Substitutions in a minibinder against a zinc-binding domain-containing protein

The starting design was a 64-residue minibinder that lay against its target through an N-terminal loop and two helices. The target was a zinc-binding domain-containing protein, possibly just one domain of it. All structures and binding effects described here were predicted by computation, and none was measured.

Target sequence: MQNSPKIDRTKWHKPTYLGHYDENASHYEGIRCYCKKCGLSFVFSAESQKNAFEVEHRYPGWLPTLCPMCSEQWERLKQDVIRFENLWESNHSQFASDQAFLKNWLASLQEAQKYGKKDFGSRICMLVKAIAHIQSSI

Starting design: SLFEDEEAAEERLYREFKTVLAPPLAAAVAAQGVDPSDTRAVRRIERDLRQRYLLNGPAGLLAQ

Predicted structure:
Amino acid sequence: MQNSPKIDRTKWHKPTYLGHYDENASHYEGIRCYCKKCGLSFVFSAESQKNAFEVEHRYPGWLPTLCPMCSEQWERLKQDVIRFENLWESNHSQFASDQAFLKNWLASLQEAQKYGKKDFGSRICMLVKAIAHIQSSI
Amino acid sequence: SLFEDEEAAEERLYREFKTVLAPPLAAAVAAQGVDPSDTRAVRRIERDLRQRYLLNGPAGLLAQ
């Protein structure tokens, strides 16, 4: 059984670029990828490609940078980081002296940095300094 | 939103990769003995280089 999902180029976002497939390709084929976070290989399945290019309309050469497990972890971690940002913005003075809050936020950003999606260097630096200041006052 | 532009950032990285791709692609095609007219094999090599670029940035395109 060699019946992979068929390519329907009329549904691609921009048909002038062939992306991963030349004009003669009729079916998607799995693509081996490597996760930026854990380094393990995974398969960008033919079915996932059809959804990505024909339904979600991703640009033609798009590849996932995270395996399914790390992608799920990234989505949850983003929600934690957003929550820390929202709390910080709501009451700087309360949270600036809250060592547990600052350490938890720092740990979340250090973990988030490993996913390669966004650079948190500036905020990490701020948090390290804030925590050091509190600790020097003990 | 803090994360609202993830896809746009990935597309910019892809366009950057495409501007620097041609020399390392030609070198890899030659090194692997792939016929340059075999477009399926050439695209597979491009995907491998793109993944190295995504993992390691420009250093991932250096020949070893």

In the binder's loop, L2 held target K118, and F3 sat among target W74, K78, V81, I82, K118 and F120. On the first helix, E6 and E10 formed salt bridges with target K78 and K117, respectively, while E11 and Y14 rested against target Y59. On the second helix, T39, R40, R43 and R47 faced the target stretch from L18 to I31, R50 and Q51 met the region around target G61 and L63, and L54 and L55 reached target T65 and K36. Each mutant was made from, and compared with, the best design so far, called the working design.

The Y14R, T39R, L54K mutant was predicted to bind much worse. Binder Y14 had lain against target Y59 and G61, T39 had hydrogen-bonded to target D22, and L54 had touched target T65. The mutant could not be placed reliably on the target, so the roles of the added positive charges were unclear.

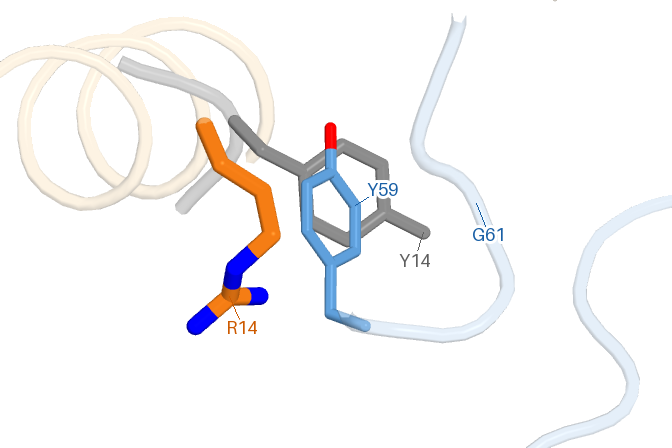
Binder Y14R beside target Y59 and G61, with the old side chain in gray, the new one in orange and target residues in blue. Throughout, dashed lines are the polar contacts of just the one model drawn; the discussion ignores those that don't recur across predictions.

R50H gave a much better predicted binder. The arginine had hydrogen-bonded to target Y59 and the G61 backbone. Histidine kept the backbone bond, exchanged the Y59 bond for one to target H20, and settled against H20 and L63. A compact ring offering both polar and nonpolar contact probably suited this site better than a long, flexible cation. Binder E6 and E11 also gained salt bridges to target K117 and K14. This became the working design.

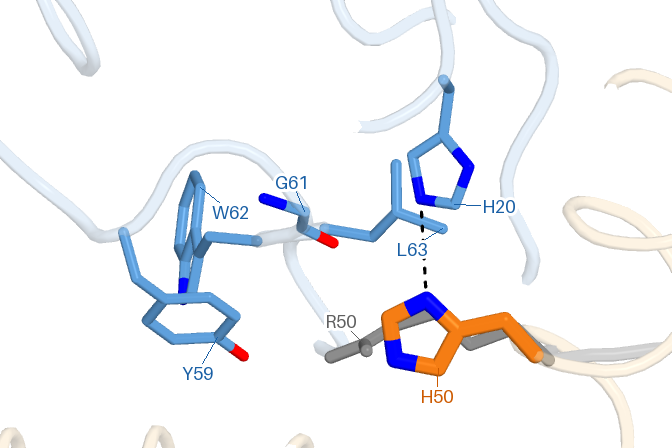
Binder R50H among target H20, Y59, G61, W62 and L63.

A27R was predicted to be tolerated, with no real change. Neither side chain at this first-helix position made lasting contact with the target, and alanine was kept.

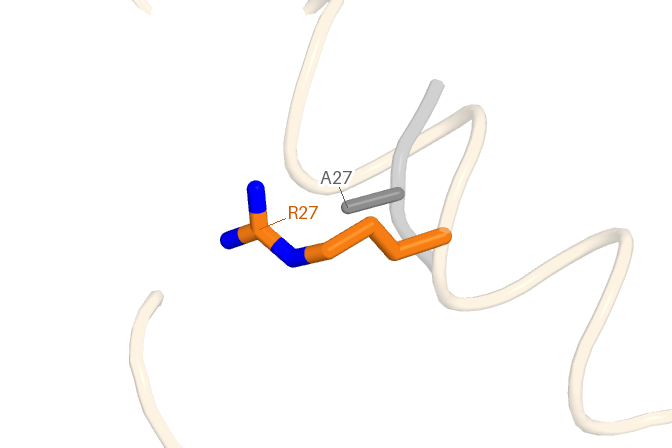
Binder A27R, with no target residue near enough to be drawn.

With H50S, the modelled interface deteriorated sharply. Serine only grazed target L63 and lost the hydrogen bonds to target H20 and G61, presumably because it was too short to fill the site. The salt bridges gained with histidine also disappeared.

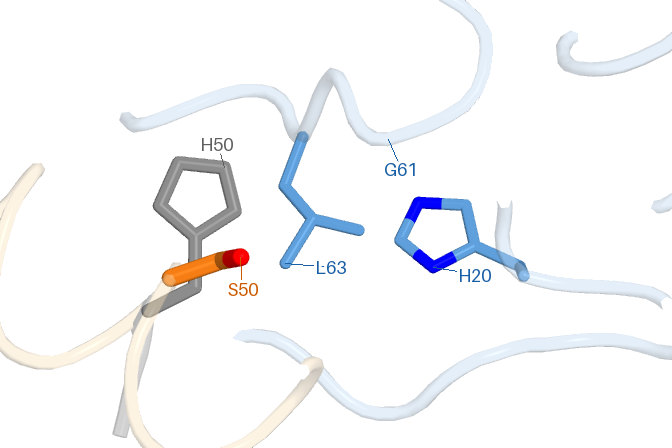
Binder H50S with target H20, G61 and L63.

F3Y, E11K and Y14E together made a far poorer predicted binder. Y3 hydrogen-bonded to target Q79 but lost target W74, V81, K118 and F120, as though its hydroxyl had drawn the ring out of the pocket. K11 gave up the salt bridge to target K14, and E14 hardly reached target Y59. Any of these could have contributed.

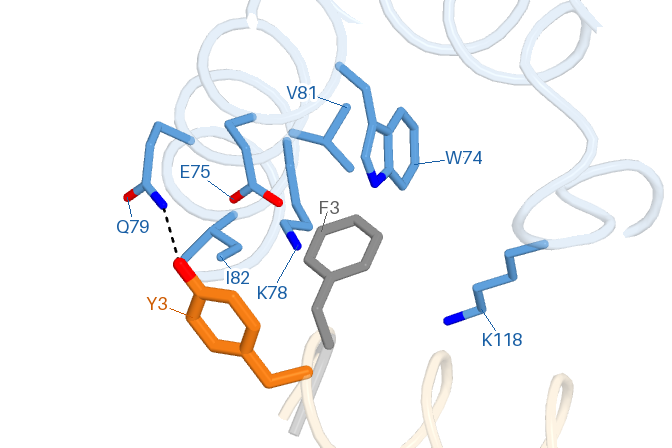
Binder F3Y near target W74, K78, Q79, V81, I82 and K118.

The combination of F3Q, Y14E and H50S was predicted to be severely damaging. It removed the rings that had met the target's W74 pocket, Y59 and L63, and no dependable bound arrangement emerged. H50S had been very costly alone, so the share of the other substitutions was unknown.

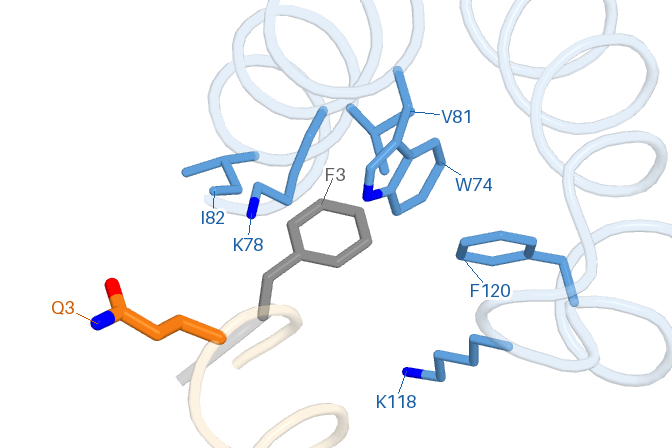
Binder F3Q with target W74, K78, V81, I82, K118 and F120.

The E11A, T39V, L54A mutant was predicted to bind worse. A11 still touched target Y59 but could not pair with target K14, and V39 lacked the hydroxyl for bonding to target D22. Binder L54 had by now lain against target L63 and T65, whereas alanine only brushed T65. The polar and nonpolar losses could not be separated.

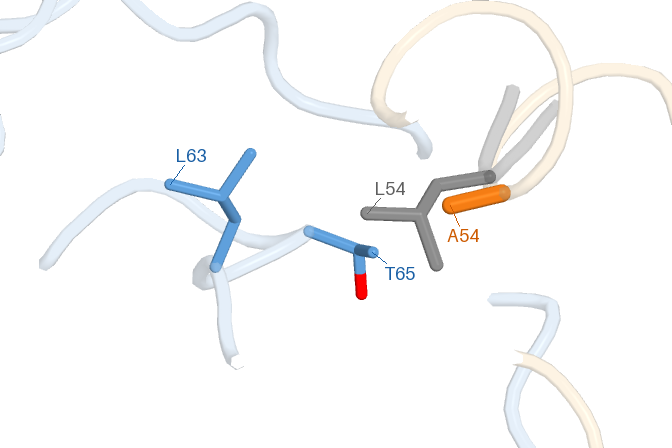
Binder L54A beside target L63 and T65.

E6T, E7A and L54Q also gave a poorer predicted binder. Threonine lost the glutamate's hydrogen bond to target W74 and its salt bridges to target K78 and K117, plausibly leaving that basic patch without a partner. A7 lost only a glancing contact with target R58, and Q54 kept target T65 but left L63 and K36.

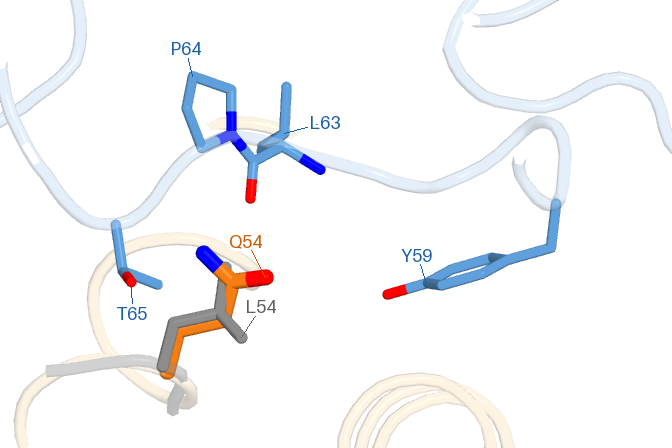
Binder L54Q near target Y59, L63, P64 and T65.

E11Y left predicted binding about the same and was not carried forward. Tyrosine stayed against target Y59 without the salt bridge to target K14, and binder H50 came away from target H20. Those interactions appeared dispensable here, although a new contact between binder R47 and target L63 may have compensated.

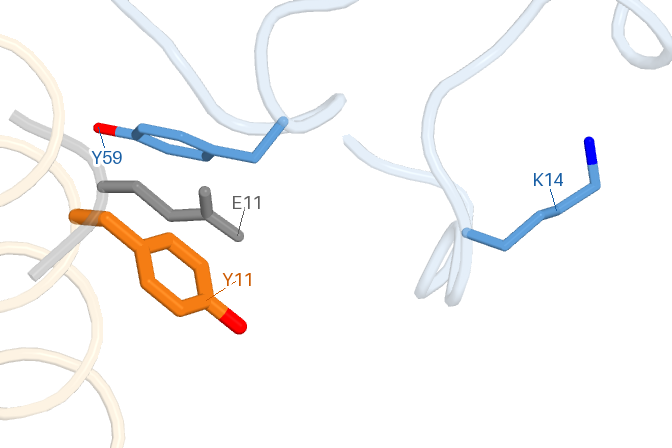
Binder E11Y with target K14 and Y59.

With E10Q, P23G and H50W, the modelled interface improved. Q10 gave up salt bridges to target R58 and K117, but lay against target Y59 and W62 and hydrogen-bonded to Y59 and the L63 backbone. Binder E7 took over the pairing with target R58 and bonded to the Y59 backbone. W50 left target H20 while keeping the G61 backbone bond and L63 contact. Position 23 had no stable target contact before or after. This mutant alone could not assign the credit, and all three substitutions entered the working design.

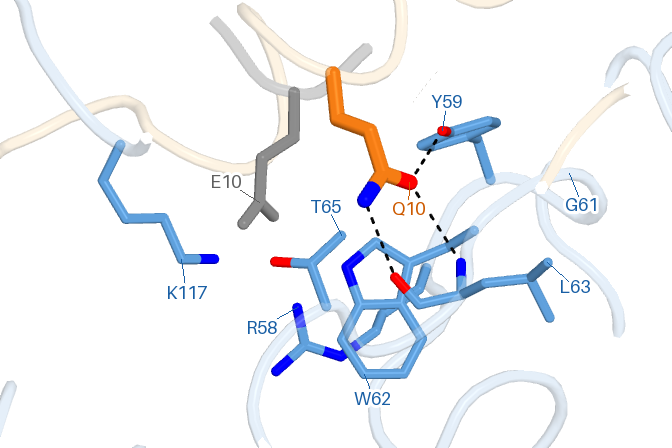
Binder E10Q among target R58, Y59, W62, L63 and K117.

The F3Y, E6W, E7Y mutant was predicted to bind far worse. Y3 was out of the pocket, only skimming target R58 and K78. W6 leaned on target T65 and K117, and Y7 hydrogen-bonded to target R58, but neither could form the glutamates' salt bridges. Aromatic bulk seemed a poor exchange for charge pairing, though the loss of the pocket may have mattered as much.

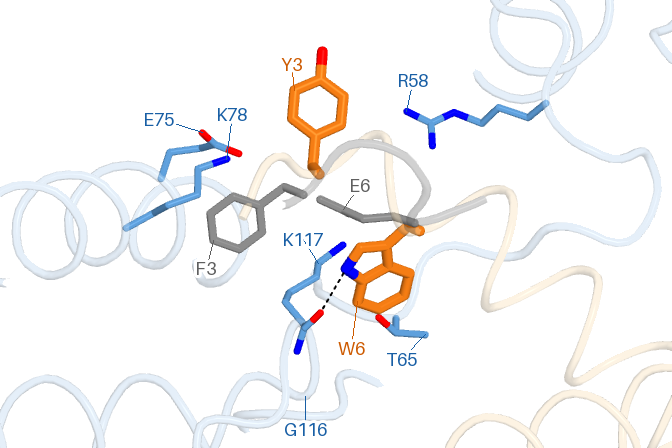
Binder F3Y and E6W, with the old binder overlaid on the new pose, near target R58, T65, K78 and K117.

R40H made little difference to predicted binding. The salt bridge to target E29 gave way to faint contacts with target D22 and E29, suggesting that this ion pair contributed little. Arginine was retained.

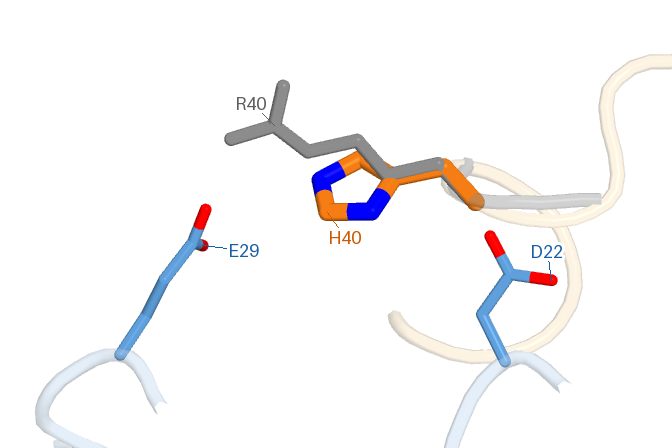
Binder R40H beside target D22 and E29.

Q10Y was predicted to be strongly damaging. Tyrosine kept the contact with target W62 and the bond to the L63 backbone but lost target Y59. Binder E6 and E7 also lost their hydrogen bonds to target W74 and Y59. The ring was probably too bulky for a site that had accommodated glutamate and glutamine, and so disturbed its neighbours.

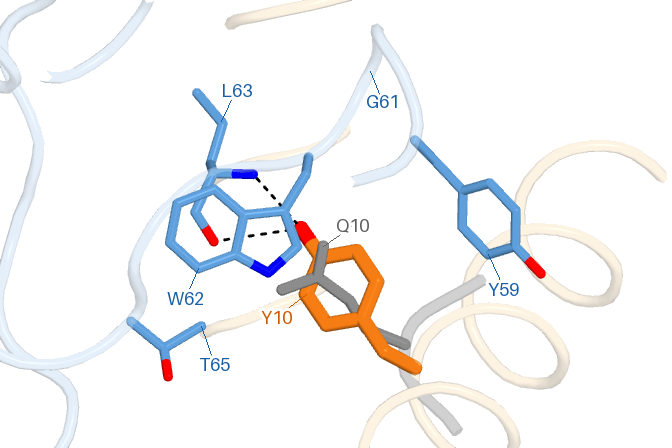
Binder Q10Y with target Y59, G61, W62, L63 and T65.

L55M was predicted to be tolerated but brought no clear gain, so leucine stayed. Methionine made the same contact with target K36, including a hydrogen bond from the binder backbone that needed no particular side chain.

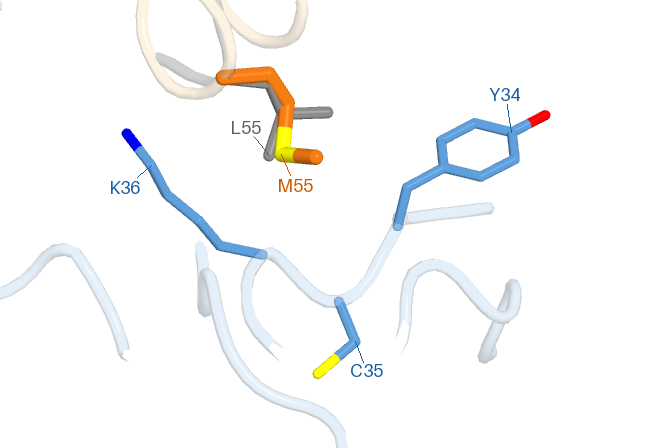
Binder L55M near target Y34, C35 and K36.

R47H produced a much poorer predicted binder. Arginine had hydrogen-bonded to target H20 and stretched along H20 and I31, whereas histidine merely touched H20. Binder T39 and R40 also lost their links to target D22 and E29, so arginine's reach may have helped seat this end of the second helix.

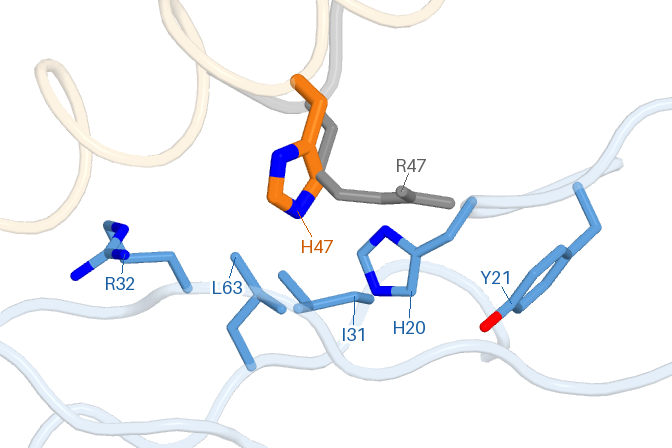
Binder R47H among target H20, Y21, I31, R32 and L63.

On the reversion W50H, the modelled interface deteriorated. Histidine regained target H20 and kept L63, but lacked the bond to the G61 backbone. Binder Q10 no longer lay against target Y59 and W62, and binder R47 lost its bond to target H20. This isolated a benefit of tryptophan in this background, perhaps because the larger ring placed its NH better while supporting nearby contacts.

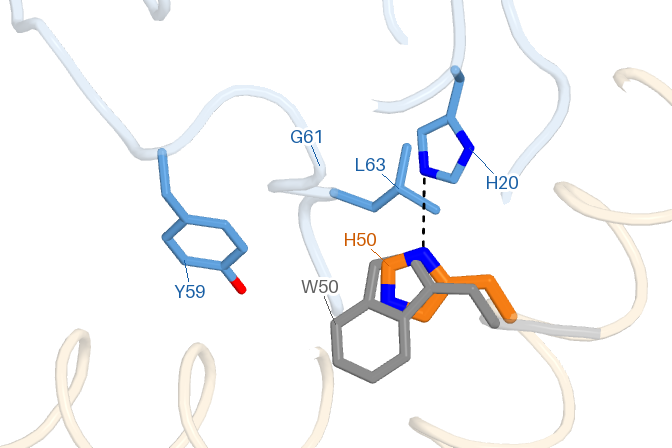
Binder W50H with target H20, Y59, G61 and L63.

L2F, W50R and L55F together were predicted to bind much worse. F2 moved onto target I82 and F120 while binder F3 lost target V81 and K118, suggesting competition for the pocket. R50 lost target L63 and only brushed H20 and G61. F55 spread over target Y34, C35, K36 and T65, but this did not rescue the mutant.

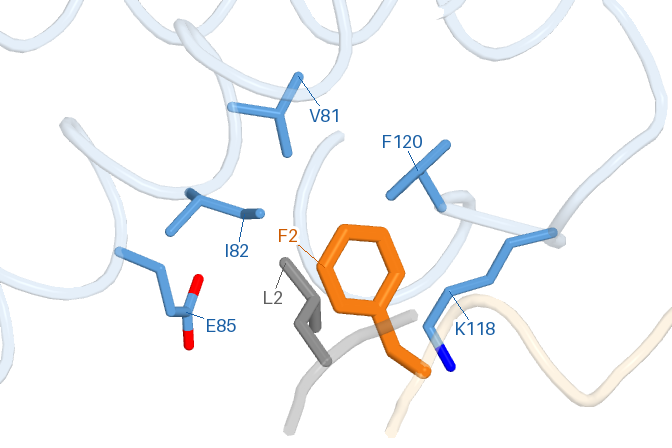
Binder L2F near target V81, I82, E85, K118 and F120.

The E7N, W50F, L55F mutant was a poorer predicted binder. N7 kept the bond to the target Y59 backbone but lost the salt bridge to target R58. F50 still covered target L63 but had no ring NH to offer G61. F55 again broadened its contact, while binder E6 lost its bonds to target W74 and K78. No single substitution could be blamed.

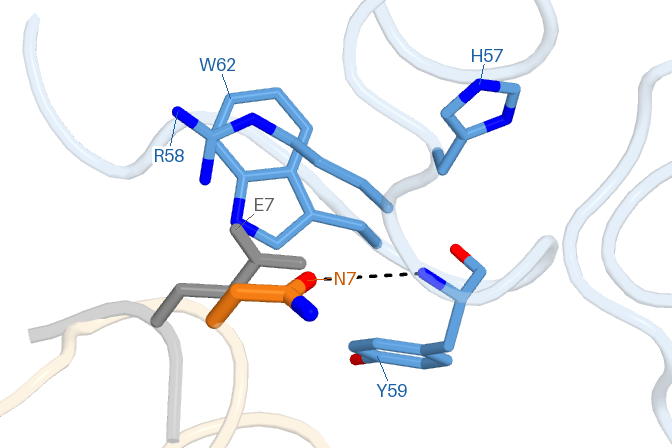
Binder E7N beside target H57, R58, Y59 and W62.

Y14F was predicted to bind about equally well and was not adopted. Phenylalanine lost the hydrogen bond to the target G19 backbone, stayed against target G19, Y59 and G61, and added Y17. The ring seemed to matter more than its hydroxyl.

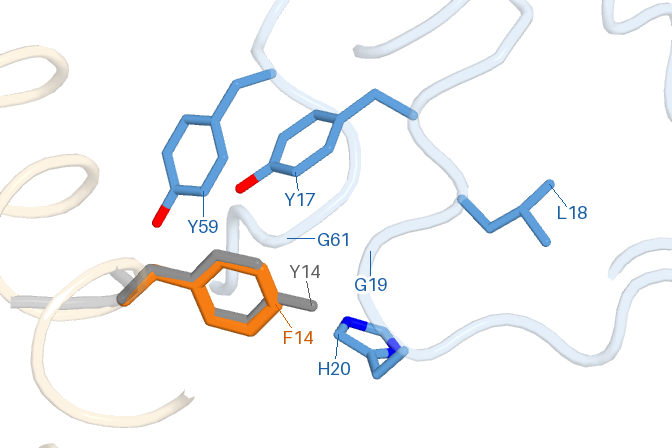
Binder Y14F among target Y17, G19, Y59 and G61.

The best design overall carried E10Q, P23G and R50W relative to the start. It was a much better predicted binder than the starting design, and its interface was modelled with confidence.

Final design: SLFEDEEAAQERLYREFKTVLAGPLAAAVAAQGVDPSDTRAVRRIERDLWQRYLLNGPAGLLAQ

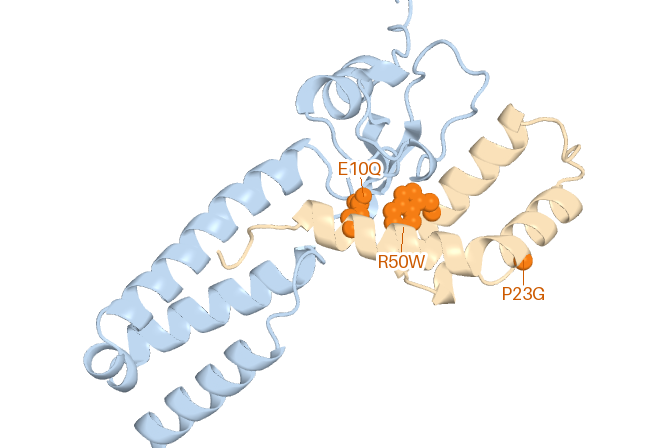
The final complex, with the target in pale blue, the binder in pale orange and the substitutions E10Q, P23G and R50W as orange spheres.

For this target, the predictions most clearly favored a ring at binder position 50 that could cover target L63 and donate a hydrogen bond to the G61 backbone. Tryptophan did better than histidine, and histidine far better than arginine or serine. They also favored a long arginine at binder position 47, against target H20 and I31, and a slim polar side chain such as glutamine at position 10, beside target Y59 and W62.

Less directly, the combined mutants supported keeping binder F3 in its largely nonpolar pocket, glutamates at 6 and 7 opposite target K78, K117 and R58, and leucine at 54 against target L63 and T65. Either tyrosine or phenylalanine served at binder position 14, and positions 11, 27, 40 and 55 accepted the single substitutions tried. The predictions argued against a small or flexible side chain at 50, a shorter one at 47 and a bulky ring at 10, and more tentatively against added polarity at 3, charge at 14 and removal of the acids at 6 and 7.